Antibody Fv designs against a bacterial endoribonuclease L-PSP

The starting design was an antibody Fv that sat across the loops and one helix of a bacterial endoribonuclease L-PSP. All structures and changes in binding described here were computed, not measured.

Target: MTIQYFGQTPRLSEATVANGFVFLAGMVPENTEAGATEQTRNVLEQIDHWLAQCGSDKNHILEATIFLPDLADYDAVNIAWDAWVNPQRAPARACVEAKLAKQEWKVEIKVSAVQIQK

Starting design: VH: EVQLQQSGPGLVKPSQTLSLTCAISGDSVTSFSSAWNWIRQSPSRGLEWLGRTFYFGTWINDYAVSVKSRITINPDTSKNQFSLQLNSVTPEDTAVYYCARENFDDDGRPSRQQLDVWGQGTMVTVSS VL: QAVVTQPASVSGSPGQSITISCTGTSSDGGRIFYVSWYQQHPGKAPKLIIYEVSKRPSGISYRFSGSKSGNTASLTISGLQAEDEANYYCSSSMPLMSFGGGTKVTVL

This is the structural model for those sequences.
């Protein structure tokens, strides 16, 4: 078994791949001054990017966990999510309240996926 | 205050190896919050990232595809330095070479590539 | 791997604001992330002025601000001063660091 690493840093990789499975780091927003919907769109764009780097896409996500520090933002997060997700390929999803490492982050999303087979 | 001081020859003949050294003060080459990068700059290519090394229990190297077959970046923990070797140089390798520190640990999520401290630059000419 | 493009030059008068664009090209759908901006005066090393799209390192003037919309990041220099005349480079890490071609800022 060989593990492939994408976007390595000392503390984490943006993605890892083994045996056709893709695991992304928890993606966090760049646009920290924006509201929860815009932050979620940014996170979902990062997810799309890293899945593509790993030979996958949003239609091959297995599991998604959404962390948000404030449940009042639940509907705002879902505005971006519902516009992005393919409803015929929705992942196994959890959405939970959790304090995040930075106060300005309104959302963090962690996904796993499978690589696209030819 | 973190400072990077470069040294190495400014003239290299074609087919030889370009070797440069970057000395670090105010930080450690084994810092968990830092990666150690080499960049070059020429009029024809602009700024070009070449590669990096960083320590996390072992040494990890990333190299740009364009130079991956010819480049080696080596740390020297005893001297608190890191070096660049670029093999089989041609005149197209003529450039100003910079070392730079990449800061990982800035938002509690250390996956950001940013070059916050730069060496002074070394002009390297590849000519017969 | 994304390639980013910048205008070759931008000019402005002292006290005005200018904006420099950094646009991703089509190789990965043109998306850019983790955009940083570097200022380089002649004969000097580049200096980081903006990272993670809009954050300023300690010691960088509030006159420098960054933003991103779609595939285009922007650096805005407000209150333009003679010392701002320099080359400005954007970078994106997708998946490895890539620099734009640079923008020469001229203060008229």
């Amino acid at each position: 078994m060989t593990i492939q690493y994408f976007g390595q840093t000392p503390r984490l990789s943006e993605a890892t791949v083994a045996n056709g499975f893709v695991f992304l780091a928890g993606m966090v927003p760049e646009n920290t001054e924006a509201g929860a919907t815009e932050q979620t769109r940014n996170v979902l764009e990062q997810i799309d990017h890293w899945l593509a780097q790993c030979g996958s896409d949003k239609n091959h996500i297995l599991e998604a966990t959404i962390f948000l520090p404030d449940l009042a933002d639940y509907d705002a997060v879902n505005i971006a999510w519902d516009a992005w997700v393919n409803p015929q390929r929705a992942p196994a999803r959890a959405c939970v309240e959790a304090k995040l490492a930075k106060q300005e982050w309104k959302v963090e999303i962690k996904v796993s996926a499978v690589q696209i087979q030819k | 205050e973190v400072q990077l001081q470069q040294s190495g020859p400014g003239l290299v003949k074609p087919s030889q190896t370009l070797s440069l050294t970057c000395a670090i003060s105010g930080d450690s080459v084994t810092s968990f919050s830092s990666a150690w990068n080499w960049i070059r700059q020429s009029p024809s290519r602009g700024l070009e990232w070449l590669g990096r090394t960083f320590y996390f229990g072992t040494w990890i190297n990333d190299y740009a595809v364009s130079v991956k077959s010819r480049i080696t970046i080596n740390p020297d923990t005893s001297k608190n330095q890191f070096s660049l070797q670029l093999n089989s140089v041609t005149p197209e390798d003529t450039a100003v070479y910079y070392c730079a520190r990449e800061n990982f640990d800035d938002d509690g999520r250390p996956s950001r590539q940013q070059l916050d401290v730069w060496g002074q630059g070394t002009m390297v000419t590849v000519s017969s | 791997q994304a390639v980013v493009t910048q205008p070759a030059s931008v000019s402005g008068s002292p006290g005005q604001s200018i904006t420099i664009s950094c646009t991703g090209t089509s190789s990965d759908g043109g998306r850019i992330f983790y955009v940083s901006w570097y200022q380089q005066h002649p004969g000097k090393a580049p200096k980081l002025i903006i990272y993670e799209v809009s954050k300023r390192p300690s010691g960088i003037s509030y006159r420098f601000s960054g933003s991103k919309s779609g595939n285009t990041a922007s650096l805005t220099i407000s209150g333009l001063q003679a010392e701002d005349e320099a080359n400005y480079y954007c970078s994106s890490s997708m998946p490895l660091m890539s620099f734009g071609g640079g923008t020469k800022v001229t203060v008229l």

Numbering runs sequentially along each chain, and residues with no chain label belong to the target. Heavy-chain Arg52, Phe54, Phe56, Ile60 and Phe104 gathered around the Gln8–Pro10 loop. Heavy-chain Asp107 formed a salt bridge with Lys102, while heavy-chain Arg109 hydrogen-bonded to the Gly26 backbone and lay against Trp105. The light chain covered Glu30 and the helix bearing Glu45, Gln46, His49, Trp50 and Gln53.

1. For the variant with heavy-chain F54Y+F56R+S111R and light-chain F33L, predicted binding was weaker than the starting design's. No reliable pose emerged. The swaps altered the heavy-chain rings around Pro10 and removed the light-chain ring spanning Glu30, Glu45, Gln46 and His49, so lost packing may have been the cause.

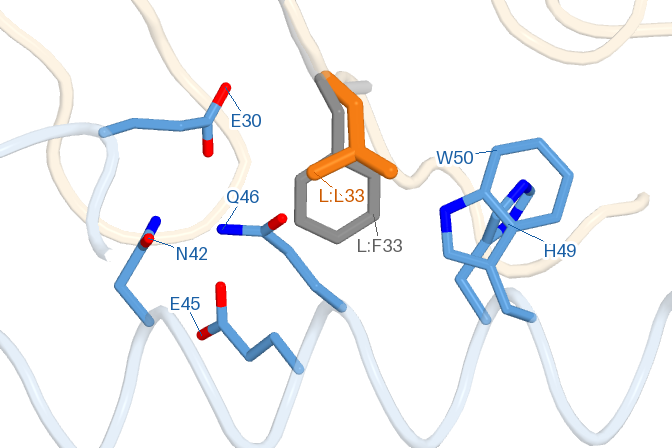
Light-chain F33L near Glu30, Glu45, Gln46 and His49, with the old side chain gray, the new one orange and target residues blue. Only one of the repeated predictions is pictured each time, with dashes for its possible hydrogen bonds; the text goes by what most predictions agree on, which may be fewer bonds.

2. Following heavy-chain S111T, predicted affinity was maintained. The serine had only grazed Glu14, and the threonine made no steady contact, so there was probably little to lose in this pose. The starting design was kept.

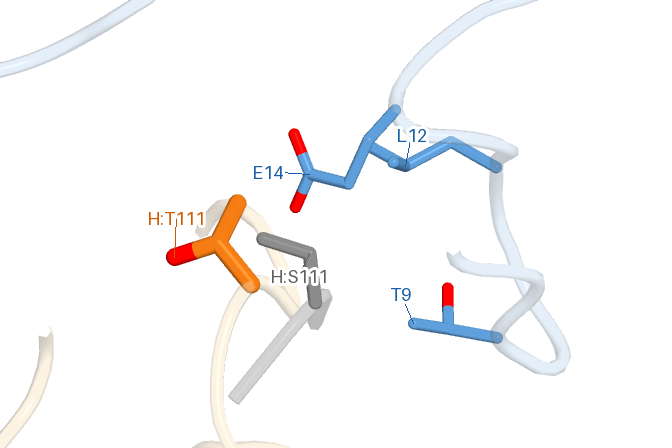
Heavy-chain S111T with Thr9, Leu12 and Glu14.

3. Modelled binding after heavy-chain F32I+F54L+S111E+Q113M was on par with the starting design's, which again stayed. Heavy-chain Leu54 still met Pro10 but gave up the ring's contact with Gln8 and Thr9, and heavy-chain Glu111 put a like charge near Glu14. Neither produced a visible net penalty. The other swaps lay at or beyond the edge of the interface.

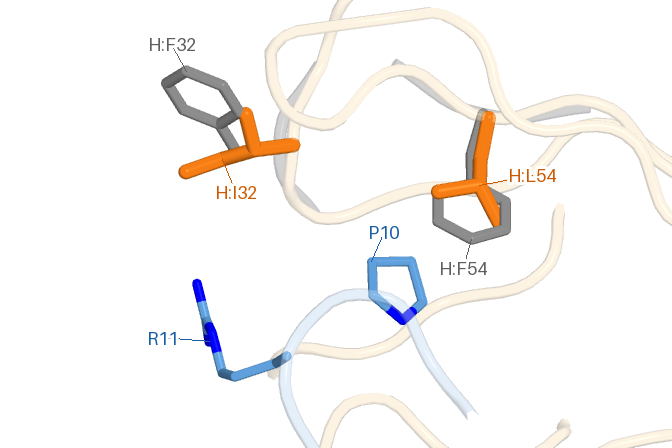
Heavy-chain F54L+F32I near Pro10 and Arg11, with the old binder laid onto the new pose.

4. With light-chain Y34F, predicted affinity increased, making this the best design so far. Removing the hydroxyl cost a hydrogen bond to Gln46, but the backbone bond to Glu30 survived and the ring now rested against both residues. A buried hydroxyl must shed its water, and this one may not have bonded well enough to repay that cost.

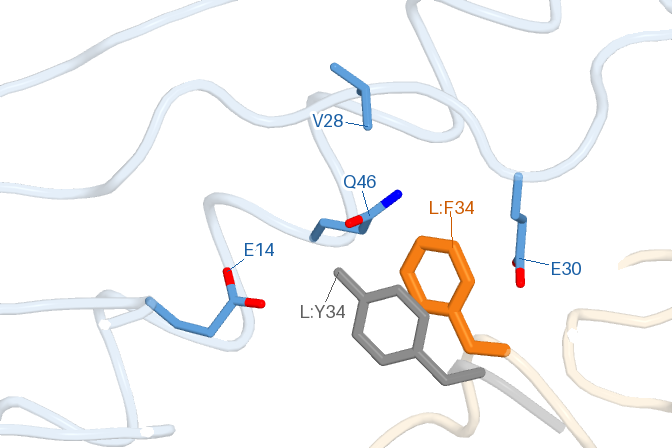
Light-chain Y34F with Val28, Glu30 and Gln46.

5. Heavy-chain R52Q+F104H+G108H with light-chain F33Y seemed, in the prediction, to diminish affinity sharply. The variant could not be placed with confidence. Heavy-chain Arg52 had bonded to the Gln8 backbone and heavy-chain Phe104 had covered Thr9 and Pro10. A shorter donor and more polar rings may have suited the site poorly, though no swap could be singled out.

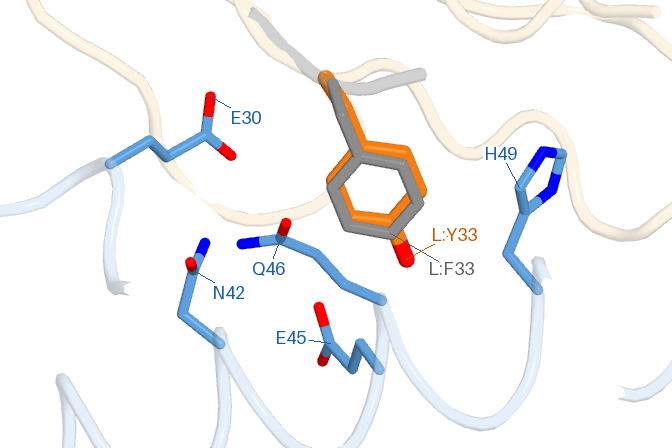
Light-chain F33Y with Glu30, Glu45, Gln46 and His49.

6. For heavy-chain R52Q+R109L with light-chain F33L+F34H, expected binding was far weaker than that of the best design so far. Again the pose was uncertain. The heavy-chain swaps removed the arginines that bonded to the Gln8 and Gly26 backbones, while the light-chain swaps changed both rings over Glu30 and Gln46. Both chains probably lost grip at once.

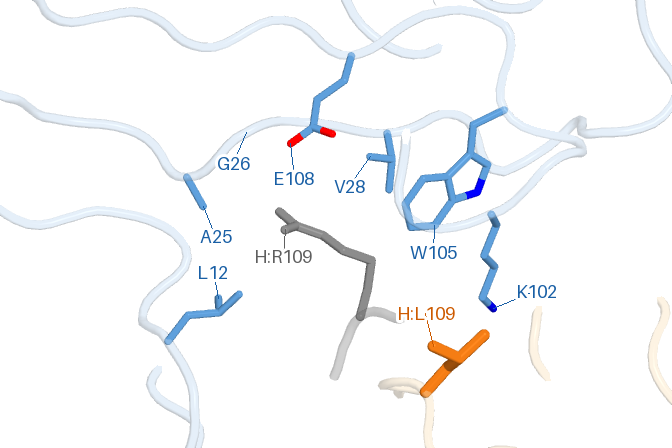
Heavy-chain R109L near Gly26, Val28 and Trp105, with the variant laid onto the earlier design's pose.

7. Following heavy-chain F32L+R109G+R112K and light-chain I32T, predicted affinity decreased. There was no dependable pose to inspect. Glycine removed the side chain that had reached Gly26, Val28 and Trp105, and lysine replaced an arginine then paired with Glu14. These seem likelier causes than the other swaps, whose original residues had only brushed the target.

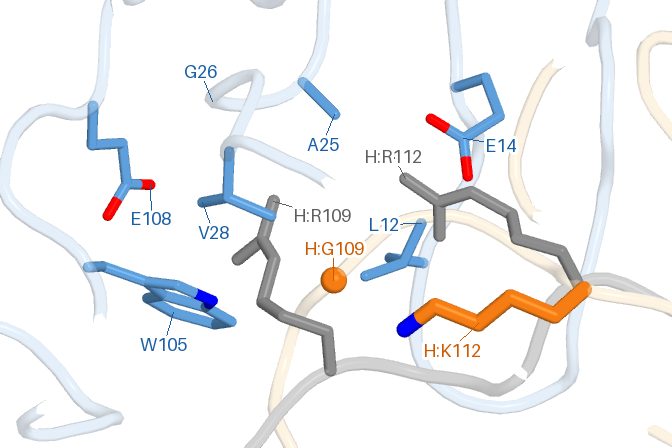
Heavy-chain R109G+R112K with Glu14, Gly26, Val28 and Trp105.

8. Modelled binding after heavy-chain F56I+T58D and light-chain M94L+P95E was better, and this became the best design so far. Heavy-chain Ile56 touched Gln8 as well as Pro10, and light-chain Glu95 added a hydrogen bond to Gln53 that proline could not make. Light-chain Leu94 kept His49 but lost Trp50, and heavy-chain Asp58 stayed clear of the target. Elsewhere, heavy-chain Asp106 gained a salt bridge with Lys102 and heavy-chain Gly108 a backbone bond to Thr9. The gain could not be assigned to any one swap.

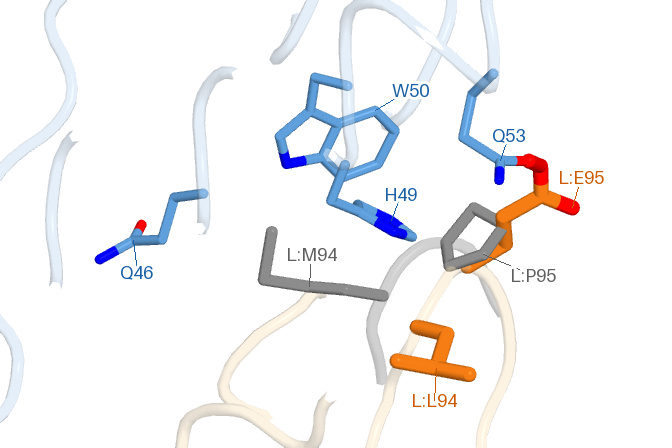
Light-chain M94L+P95E with His49, Trp50 and Gln53.

9. With heavy-chain I56R+R109Y and light-chain I32R+F33L, predicted affinity fell. The pose shifted. Heavy-chain Arg56 hydrogen-bonded to Gln8, Ser13 and the backbones of Thr9 and Leu12, and light-chain Arg32 reached Glu45 and His49. However, heavy-chain Tyr109 lay against Ala101 and Lys102, abandoning the arginine's salt bridge with Glu14 and its bond to Gly26, and light-chain Leu33 left Glu45 and Gln46. The new bonds apparently did not make up for the lost anchors.

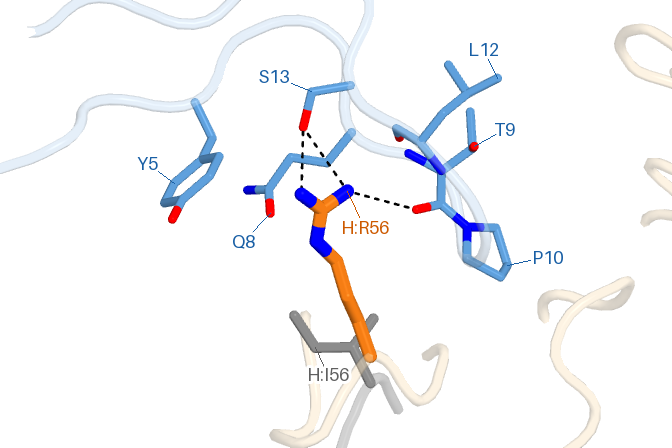
Heavy-chain I56R with Gln8, Thr9, Leu12 and Ser13.

10. Heavy-chain Y55L+D107S with light-chain F33V+F34L was predicted to diminish affinity greatly. No convincing pose was found. The heavy-chain residues had made only glancing contact, so suspicion falls on the light chain, where smaller aliphatic side chains replaced both rings covering Glu30, Glu45 and Gln46.

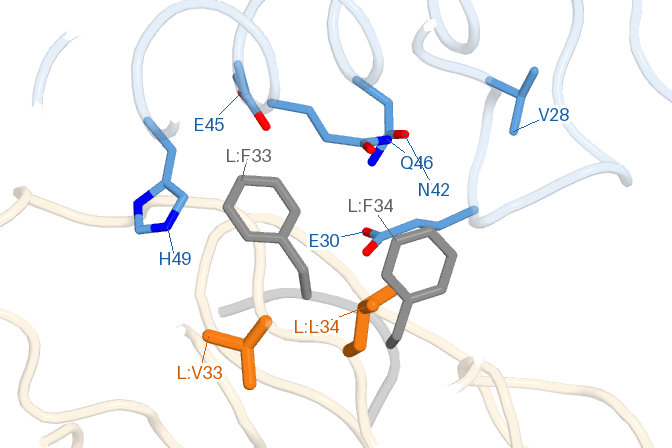
Light-chain F33V+F34L with Glu30, Glu45 and Gln46.

11. For heavy-chain F32W+D106S+R112P with light-chain F34L, expected binding was weaker than that of the best design so far. Light-chain Leu34 kept the backbone bond to Glu30 but lost the ring's packing there and at Gln46. Heavy-chain Ser106 lost the salt bridge with Lys102 and the backbone bond to Arg11. Either loss could have mattered. Heavy-chain Trp32 simply preserved the Pro10 contact, and heavy-chain Pro112 had no steady partner.

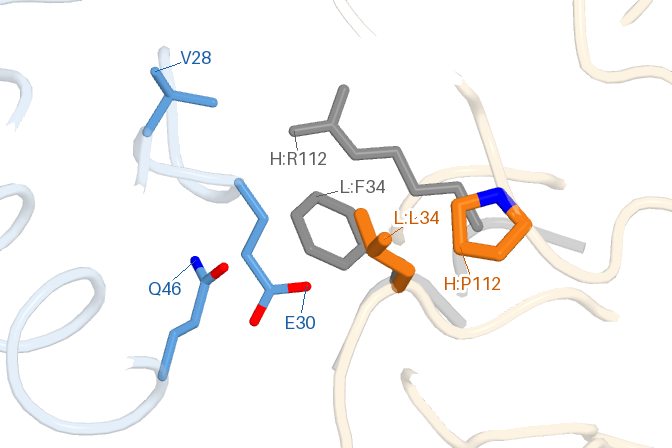
Light-chain F34L and heavy-chain R112P with Val28, Glu30 and Gln46.

12. Following heavy-chain F54L+I60K+D107L+P110A, predicted affinity increased, giving a new best design so far. Heavy-chain Leu107 settled against Trp105, which the aspartate had only skimmed, and a nonpolar side chain plausibly suits that indole ring. Heavy-chain Lys60 lay along Gln8, and heavy-chain Ile56 gained Thr9. Heavy-chain Leu54 and Ala110 largely withdrew from the target, so their predecessors' contacts appeared dispensable. The swaps were carried forward together, with their separate effects unknown.

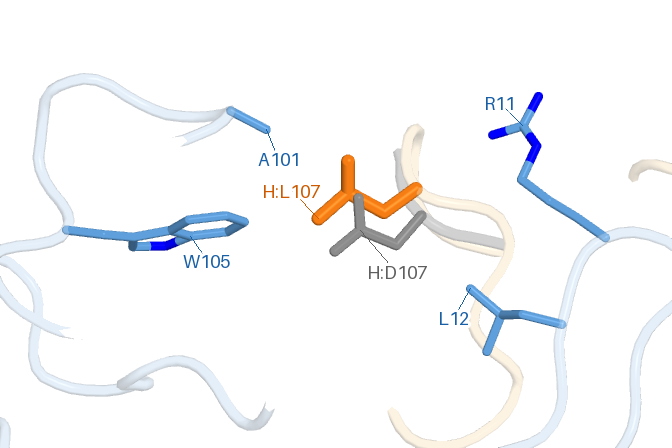
Heavy-chain D107L with Arg11, Leu12, Ala101 and Trp105.

13. Modelled binding after heavy-chain I56L+K60L+S111Y and light-chain I32K was far worse than that of the best design so far. Heavy-chain Ser111 had by now formed a hydrogen bond with Glu14, and the bulky tyrosine traded it for contact with Gly7 and Trp50. Heavy-chain Leu60 slipped away from Gln8. These losses may have contributed, whereas heavy-chain Leu56 and light-chain Lys32 kept their predecessors' contacts.

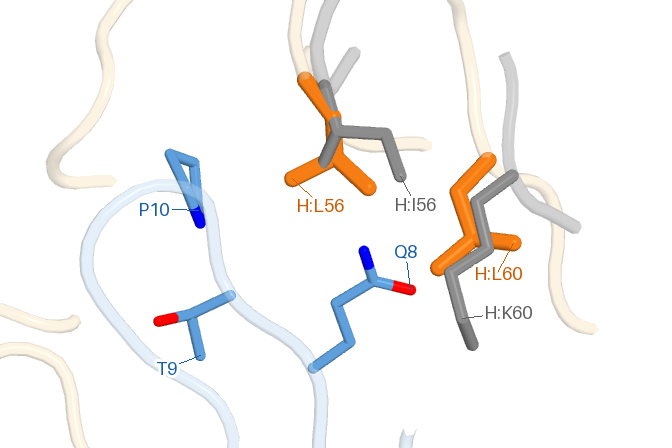
Heavy-chain I56L+K60L with Gln8, Thr9 and Pro10.

14. With heavy-chain R109Q alone, predicted affinity decreased. Glutamine still lay against Leu12 but lost the salt bridge with Glu14 and the hydrogen bond to the Gly26 backbone. This suggested that the position needs arginine's reach and charge, in keeping with the earlier variants that replaced it.

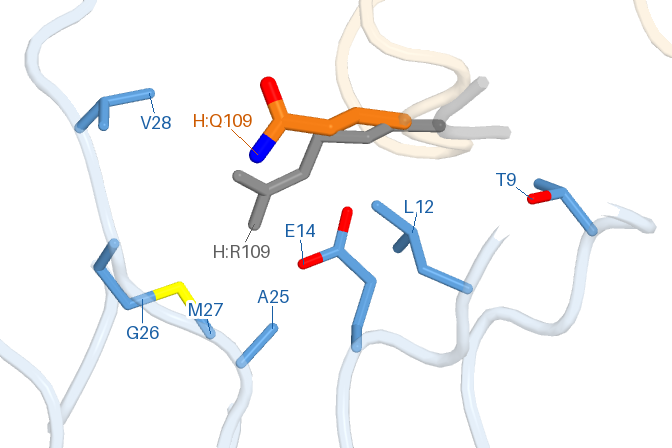
Heavy-chain R109Q with Leu12, Glu14 and Gly26.

15. Heavy-chain D106N+R109G+S111T with light-chain F33D seemed to reduce computed affinity greatly. The pose moved, and the heavy-chain swaps gave up the original salt bridges to Lys102 and Glu14. Light-chain Asp33 put a negative charge near Glu30 in place of a ring against the helix. Heavy-chain Gly109 bonded to Gly26 through its backbone, heavy-chain Thr111 bonded to Glu14 and other salt bridges formed, but apparently these did not compensate.

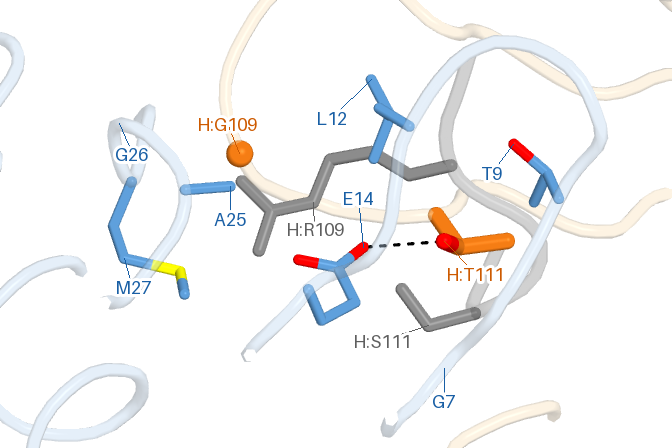
Heavy-chain R109G+S111T near Thr9, Glu14 and Gly26, with the old binder laid onto the new pose.

16. For heavy-chain F104L+S111T with light-chain F33Y+V53K, expected binding was far weaker than that of the best design so far. Heavy-chain Leu104 left Thr9, and light-chain Tyr33 lost Gln46 and scarcely reached Glu45. Heavy-chain Thr111 touched Glu14 and Trp50 without the serine's hydrogen bond, while light-chain Lys53 met Glu30 and Asn31 without forming a salt bridge. Several modest losses may have added up.

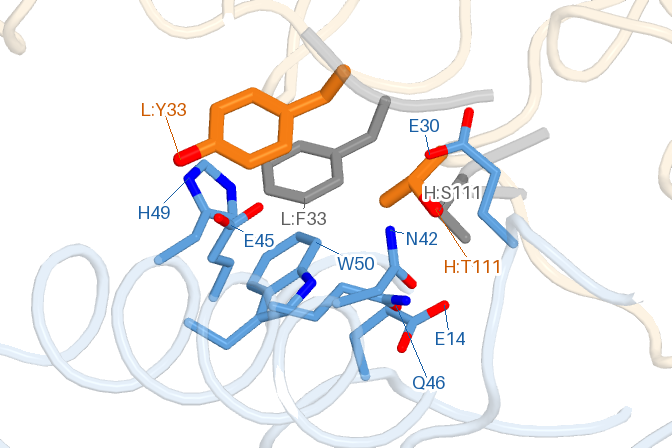
Light-chain F33Y and heavy-chain S111T with Glu14, Glu45, Gln46 and Trp50.

17. Following heavy-chain I56F+L107D and light-chain F34Y+E95P, all returns to starting residues, predicted affinity dropped steeply. The contacts did little to explain this. Heavy-chain Phe56 and Asp107 kept the same partners, and light-chain Tyr34 even added hydrogen bonds to Gln46 and the Val28 backbone, although light-chain Pro95 lost Trp50. Burying a carboxylate and a hydroxyl may have cost more than it returned.

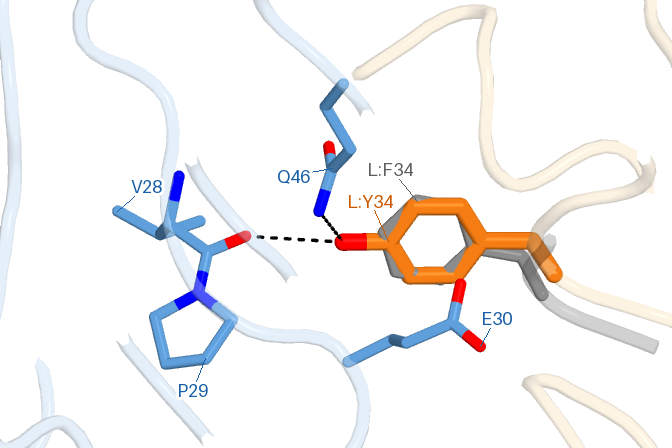
Light-chain F34Y with Val28, Glu30 and Gln46.

The best design overall was variant 12, carrying heavy-chain F54L+F56I+T58D+I60K+D107L+P110A and light-chain Y34F+M94L+P95E. It was predicted to bind far better than the starting design, with moderate confidence in the modelled interface.

Final design: VH: EVQLQQSGPGLVKPSQTLSLTCAISGDSVTSFSSAWNWIRQSPSRGLEWLGRTLYIGDWKNDYAVSVKSRITINPDTSKNQFSLQLNSVTPEDTAVYYCARENFDDLGRASRQQLDVWGQGTMVTVSS VL: QAVVTQPASVSGSPGQSITISCTGTSSDGGRIFFVSWYQQHPGKAPKLIIYEVSKRPSGISYRFSGSKSGNTASLTISGLQAEDEANYYCSSSLELMSFGGGTKVTVL

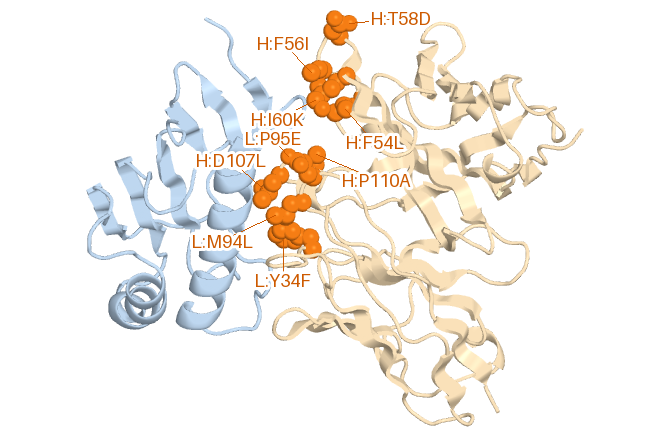
The final complex, with the target pale blue, the binder pale orange and side chains that differ from the start as orange spheres.

On the heavy-chain side, the predictions favored arginine at position 109, reaching across Leu12 to Glu14 and the Gly26 backbone. With less direct support, they favored heavy-chain Asp106 opposite Lys102, Leu107 against Trp105 and a small hydrogen-bonding Ser111 beside Glu14. The target's Gln8–Pro10 loop was best covered by heavy-chain Phe32, Ile56, Lys60 and Phe104, with a backbone bond from heavy-chain Gly108.

On the light-chain side, the predictions favored plain phenyl rings at positions 33 and 34 over Glu30, Glu45 and Gln46. The preference at light-chain 34 was shown by a lone swap, while every replacement at light-chain 33 fared worse but came with other swaps. Light-chain Lys68 paired with Glu30, and light-chain Leu94 and Glu95 covered His49, Trp50 and Gln53. The predictions argued against replacing heavy-chain Arg109, shrinking the two light-chain rings or making them polar, and giving up established packing and salt bridges merely to add hydrogen bonds.